# Minibinder mutations against a Flavobacteriales thioredoxin family protein

The target is a thioredoxin family protein from a Flavobacteriales bacterium.

Target sequence: MFTKKNYISLFIIFLLSYNSYSQKEGWLTGFPDVFEKSIKENKPIMANFTGSDWCGWCIRLDKAVFQTEEFKKWAKENVILLELDFPRRKKLEPNLEATNNELQNIFQVRGFPTVWIFSVTKTEDDKFSINANLSNPFQKMGYMGSAKDFISKADYIIEKMNEIY

Starting binder sequence: MSEVVDPSGIRLQVRRQRIPYEGEERIQVVVRIHNLNSDEISVDIPFIFEENAEEEIEKILEFVRELLGSERLVELLRGLLEEELERLR

All structures and binding effects described here are computed, not measured.

## 1. R32→L

Binder R32, on strand 3, only grazes target T123 and S129. The leucine variant scores far below the starting design and has no reliable docked pose. Such light contacts do not explain the loss.

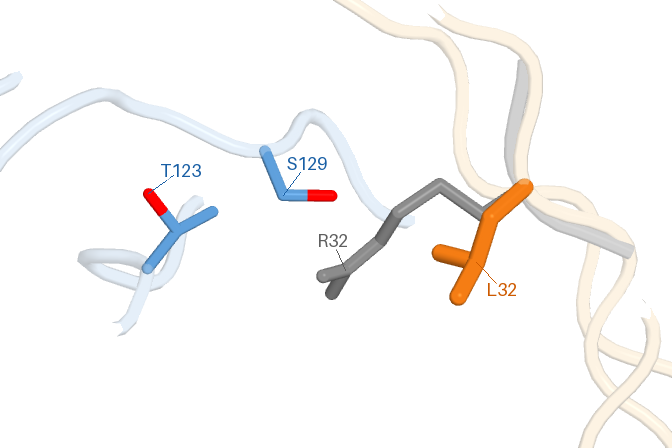
R32→L overlaid on the earlier pose near target T123 and S129, with the old side chain gray, the new one orange and target residues blue. Here and below, any dashes link polar atoms that lie close in one sampled model; some don't hold up in repeat predictions, and the text doesn't count them.

## 2. E66→D

On binder helix 1, E66 lies against target Q108 and forms a salt bridge with R110. The mutant scores about level with the starting design, which is retained. The shorter aspartate loses the bridge and hardly reaches Q108. Either the bridge adds little, or new packing elsewhere, on target E163 and S135, compensates.

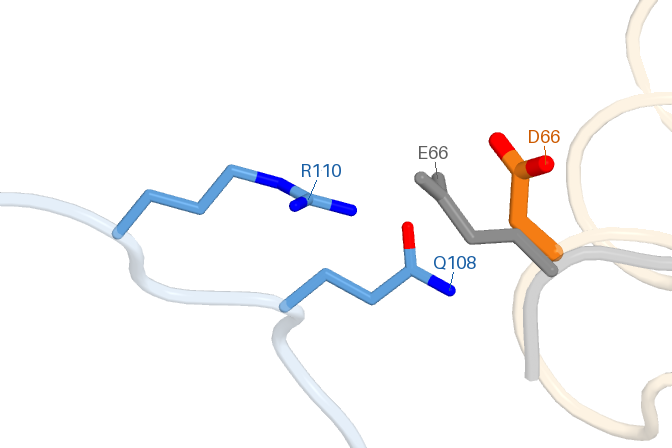
E66→D with target Q108 and R110.

## 3. D44→H

Binder D44, on strand 4, pairs its backbone with target I130 and A132, hydrogen-bonds to S129 and touches N131. Histidine is strongly disfavored by the calculation, and the complex cannot be placed with confidence. The ring may fit poorly where the two backbones meet.

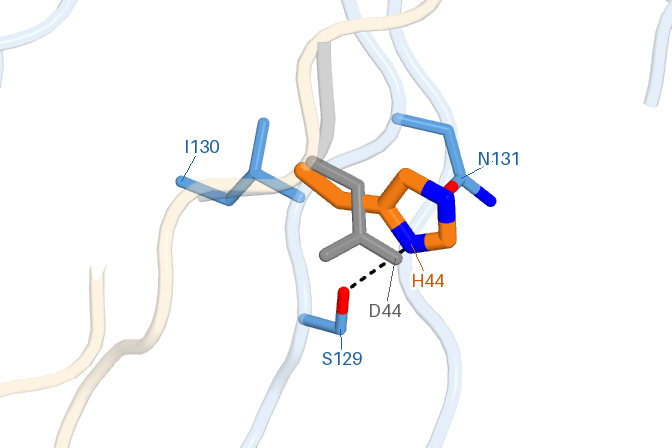
D44→H with target S129, I130 and N131.

## 4. D39→E/E40→D/I45→Y/L67→Y

In a binder loop, D39 forms a salt bridge with target K127, and E40 bonds to the F128 backbone. Binder I45 and L67 rest on target L134 and N105, respectively. This variant is expected to be a weaker binder than the starting design. No dependable pose emerges, and the four effects cannot be separated.

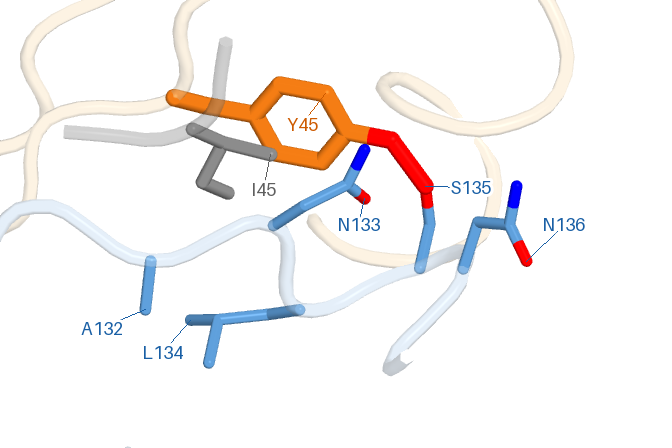
I45→Y with target A132, N133, L134, S135 and N136.

## 5. D44→N

The binder's D44, flanked by target S129 and N131, becomes an amide of similar size. The mutant scores above the starting design and becomes the current lead. N44 keeps the backbone pairing and the S129 bond and adds a hydrogen bond to N131, although binder L36 and V43 lose their packing on target I106. An amide can both donate and accept hydrogen bonds, which may suit these polar neighbors.

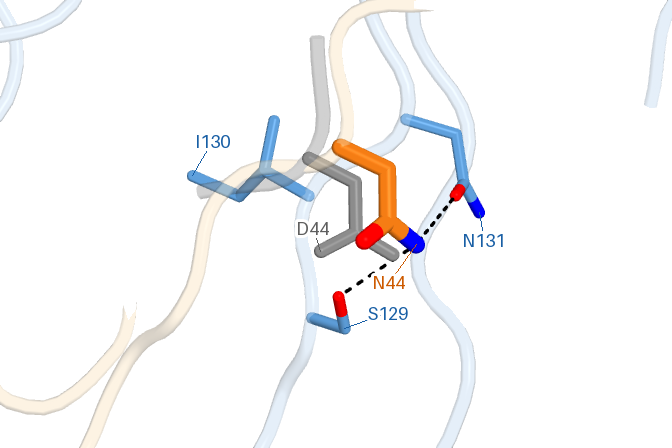
D44→N with target S129, I130 and N131.

## 6. F63→Y

Binder F63, on helix 1, packs against target Q108 and L134. The calculation favors tyrosine, which joins N44 in the current lead. Y63 keeps both contacts, touches S135, hydrogen-bonds to the I106 backbone and bonds through its own backbone to Q108. Binder L36 also regains target I106. The hydroxyl probably anchors the ring without sacrificing its packing.

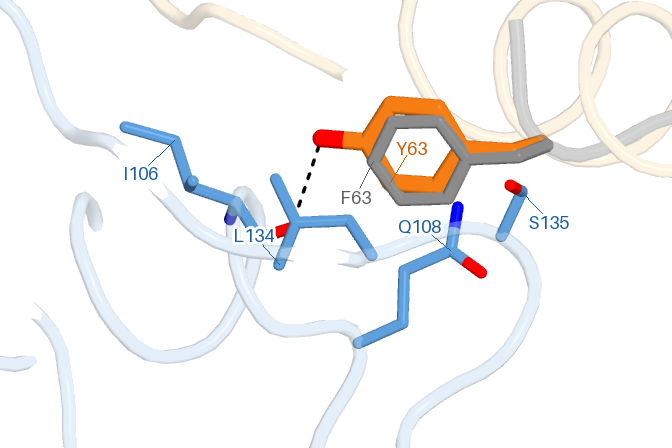
F63→Y with target I106, Q108, L134 and S135.

## 7. D39→N/I41→E/E56→I/L67→I

Binder D39 pairs with target K127, while I41 nestles among target F31, F35 and I130. On the binder helix, E56 brushes target N136 and L67 contacts N105. The combination scores far below the current lead and yields no credible pose. Placing glutamate in a hydrophobic patch is a plausible cause, but that mutation is not tested alone.

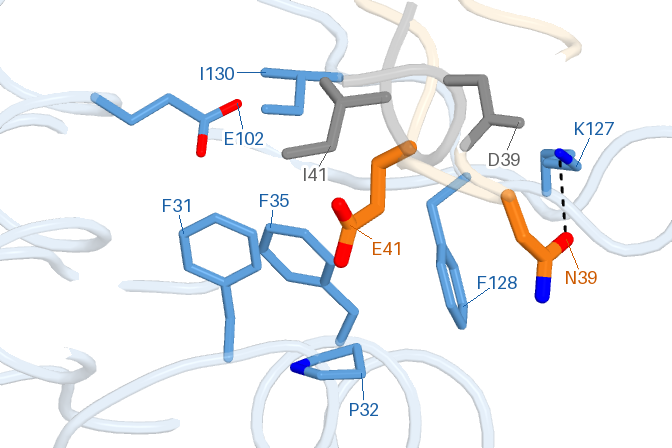
I41→E and D39→N with target residues including F31, F35, K127 and I130.

## 8. N37→G

Binder loop residue N37 leans on target E102. The calculation is essentially indifferent to glycine here, so the current lead stands. G37 retains only a faint contact with E102, suggesting that the asparagine side chain contributes little.

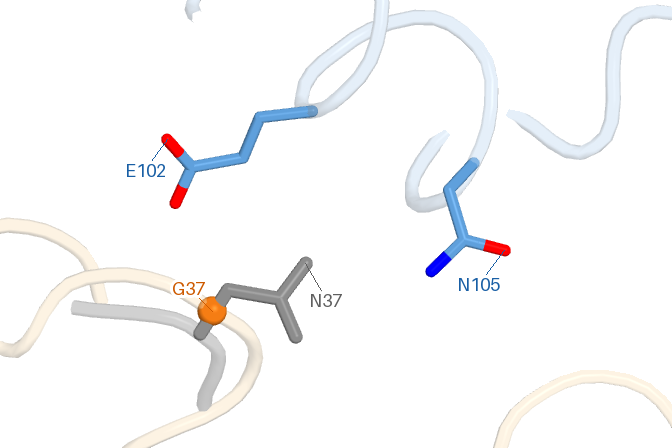
N37→G with target E102 and N105.

## 9. L67→E

Binder L67 sits against N105 in a target helix. With glutamate, the design is expected to be a weaker binder than the current lead. E67 hydrogen-bonds to target Q108 but gives up the N105 packing. The new bond probably does not repay the lost contact and the cost of partly desolvating a charge.

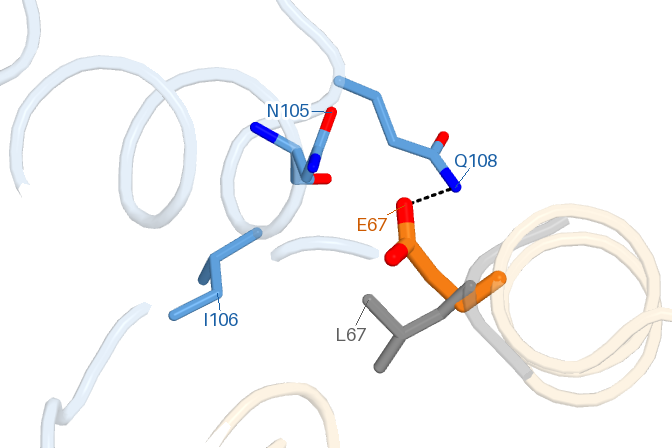
L67→E with target N105, I106 and Q108.

## 10. N44→H

Binder N44 hydrogen-bonds to target S129 and N131 and pairs with the I130 and A132 backbone. Histidine scores far below the current lead. H44 holds S129 and I130 but loses N131 and A132, and binder packing on target E102, I106 and L134 diminishes. Together with trial 3, this suggests that the ring disturbs the strand pairing.

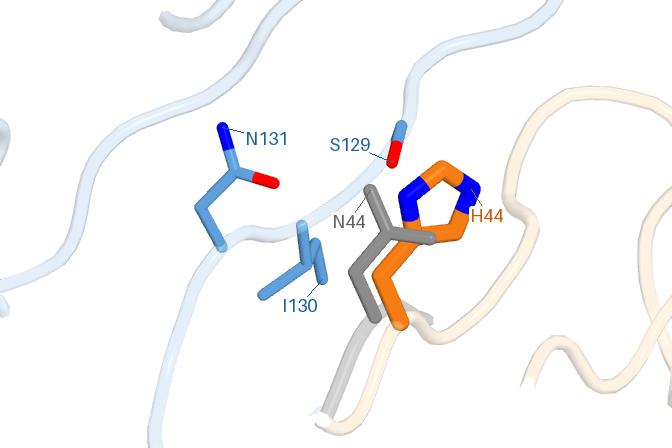
N44→H with target S129, I130 and N131.

## 11. I41→V/P46→F/K59→R/Y63→L

Binder I41 contacts target F31, F35 and I130, and P46 contacts I164 and Y165. Binder K59 skims target S135 and N136, while Y63 engages I106, Q108, L134 and S135. The set is heavily disfavored relative to the current lead.

V41 keeps its partners, and R59 remains peripheral. F46 trades target I164 for N131 and A132, and binder Q28 loses its bond to I164. L63 forfeits the I106 hydrogen bond and the packing on Q108 and L134. The losses around positions 46 and 63 may both matter, but neither is isolated.

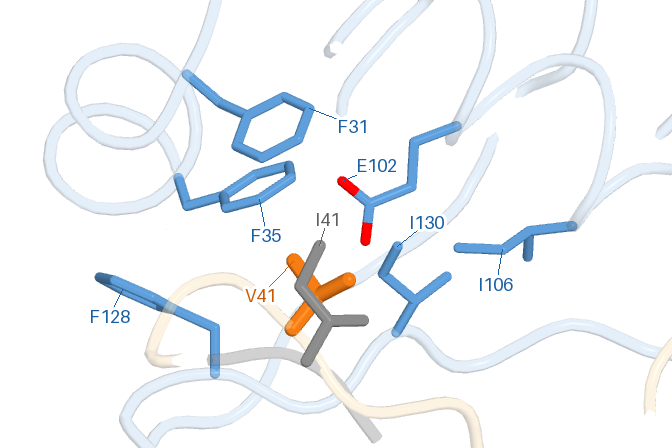
I41→V with target residues including F31, F35 and I130.

## 12. H34→S/N35→G/L36→F/D39→N

Binder H34 and N35 make no lasting target contact, L36 packs on target I106, and D39 forms a salt bridge with K127. The variant is expected to be a much stronger binder than the current lead and replaces it, with all four mutations carried forward.

S34 and G35 still make no stable contact, and F36 stays on I106. N39 turns to target F31 and E102, hydrogen-bonding to T99 and E102. Binder E40 takes over the K127 bridge but loses its backbone bond to F128. A neutral amide should approach acidic E102 more readily than aspartate, and glycine may ease the loop's turn. No single mutation can be credited, however, and D39→N also occurs in the disfavored set of trial 7.

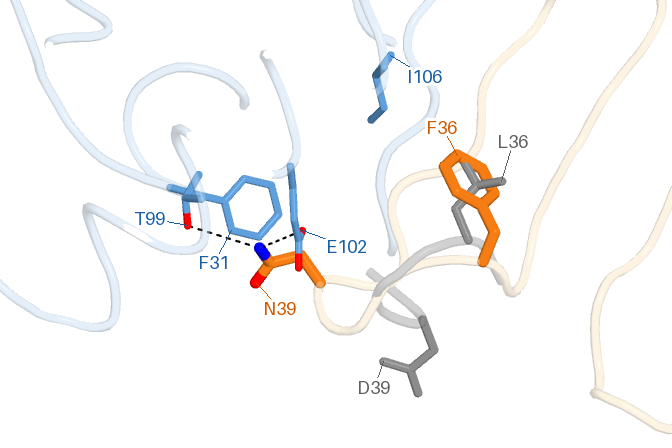
D39→N and L36→F with target F31, T99, E102 and I106, the old binder overlaid on the new pose.

## 13. N37→K

Binder N37 still packs against the acidic target residue E102. Lysine scores far below the current lead. K37 forms no salt bridge and scarcely meets E102, while binder N39 loses its F31 packing and E102 hydrogen bond and shifts toward target K127. Because glycine was tolerated earlier, disruption of the loop seems a likelier cause than loss of the asparagine contact.

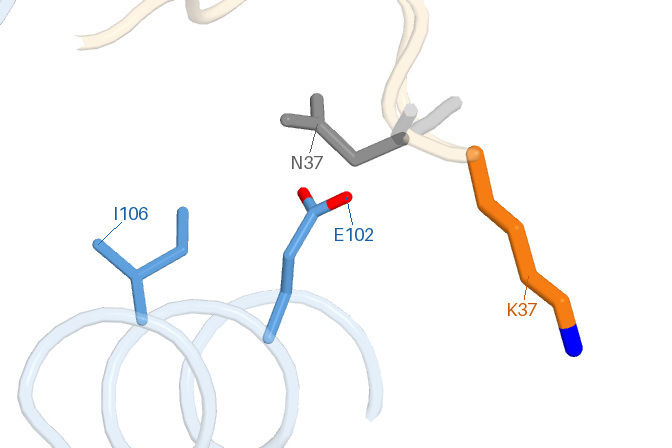
N37→K with target E102 and I106.

## 14. I60→R

Binder I60, on helix 1, touches S135 in a target loop. The calculation strongly disfavors arginine, leaving the current lead in place. R60 adds a hydrogen bond to S135, but binder Y63 loses its bond to target I106, and packing on N136 and E163 disappears. The long, charged side chain may shift the helix against the target.

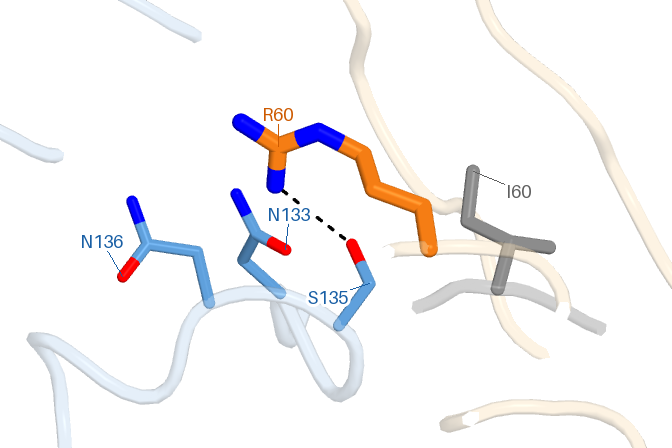
I60→R with target N133, S135 and N136.

## 15. N44→E

In the current lead, binder N44 bonds to target N131 and to the I130 and A132 backbone. Glutamate scores about the same and is not adopted. E44 loses the N131 bond but preserves the backbone pairing. In this background, neither that side-chain bond nor a neutral residue appears essential, which limits the explanation offered in trial 5.

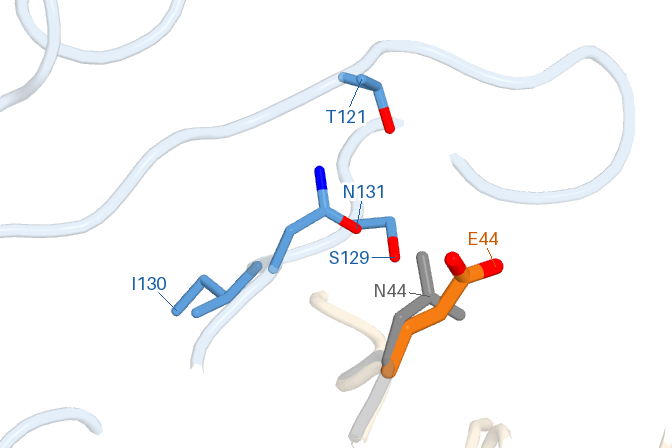
N44→E with target T121, S129, I130 and N131.

## 16. P20→F

Binder P20, on strand 2, makes only glancing contact with target E163. The mutant is expected to bind about as well as the current lead, which is kept. F20 is equally marginal, so the ring apparently finds no surface to cover.

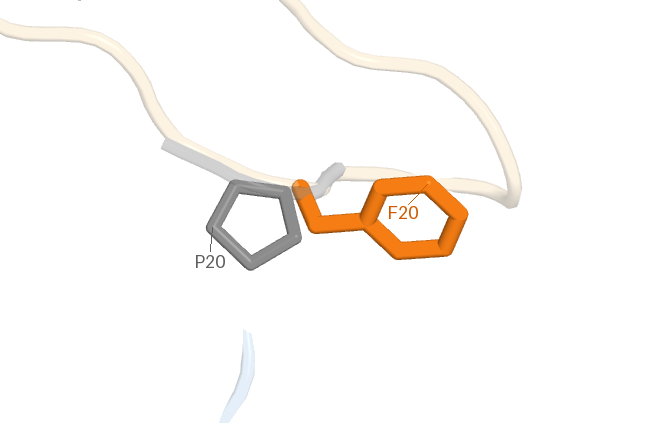
P20→F, with no target residue near enough to be drawn.

## 17. S38→G/S42→L/N44→S/I60→M

Binder S38 hydrogen-bonds to target E102, and S42 bonds to F128, S129 and I130. Binder N44 continues the strand pairing and bonds to target N131, while I60 touches S135. The combination scores below the current lead.

The backbone pairing at positions 42 and 44 survives, and M60 still meets S135. However, G38 loses E102, L42 exchanges side-chain hydrogen bonds for packing on S129, and S44 bonds to S129 instead of N131. Binder E40 also loses its salt bridge to target K127. These polar losses may account for the decline, though no one mutation can be blamed.

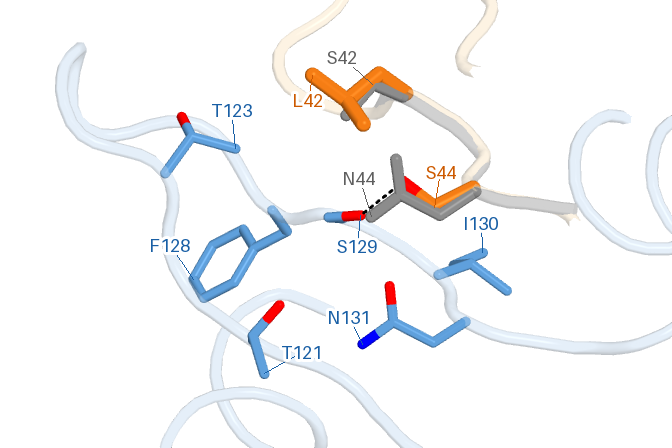
S42→L and N44→S with target residues including F128, S129, I130 and N131.

## The resulting design

The best design is that of trial 12, carrying H34→S/N35→G/L36→F/D39→N/D44→N/F63→Y. It scores far above the starting design, and its interface is predicted with confidence.

Final binder sequence: MSEVVDPSGIRLQVRRQRIPYEGEERIQVVVRISGFNSNEISVNIPFIFEENAEEEIEKILEYVRELLGSERLVELLRGLLEEELERLR

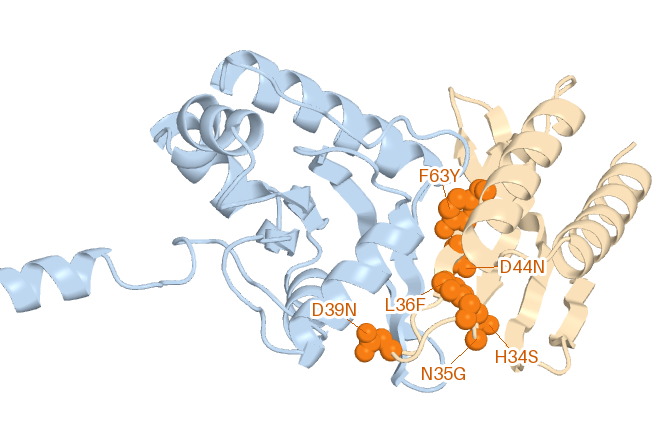
The final complex, with the target pale blue, the binder pale orange and side chains that differ from the start as orange spheres.

## What the predictions favor

The predictions favor a binder strand that pairs, through positions 42 and 44, with the backbone of target F128, I130 and A132. Polar side chains suit this stretch: serine at 42 and asparagine at 44, where glutamate is also tolerated. Hydrophobic binder residues surround it, with F36 on target I106, I41 on F31 and I130, V43 and I45 on L134, and P46 on I164 and Y165.

On the binder helix, the calculation prefers tyrosine at 63, which both packs and bonds to the target I106 backbone, and uncharged packing residues at 60 and 67. In the favored loop, supported only as a set, binder S38 and N39 hydrogen-bond to target E102 while E40 pairs with K127. Binder positions 20 and 66 tolerate the substitutions tried, as 37 does glycine.

The binder substitutions to avoid, according to these predictions, are leucine at 32, lysine at 37, histidine at 44, arginine at 60 and glutamate at 67. The last two show that a new hydrogen bond can accompany weaker predicted binding when existing contacts are lost.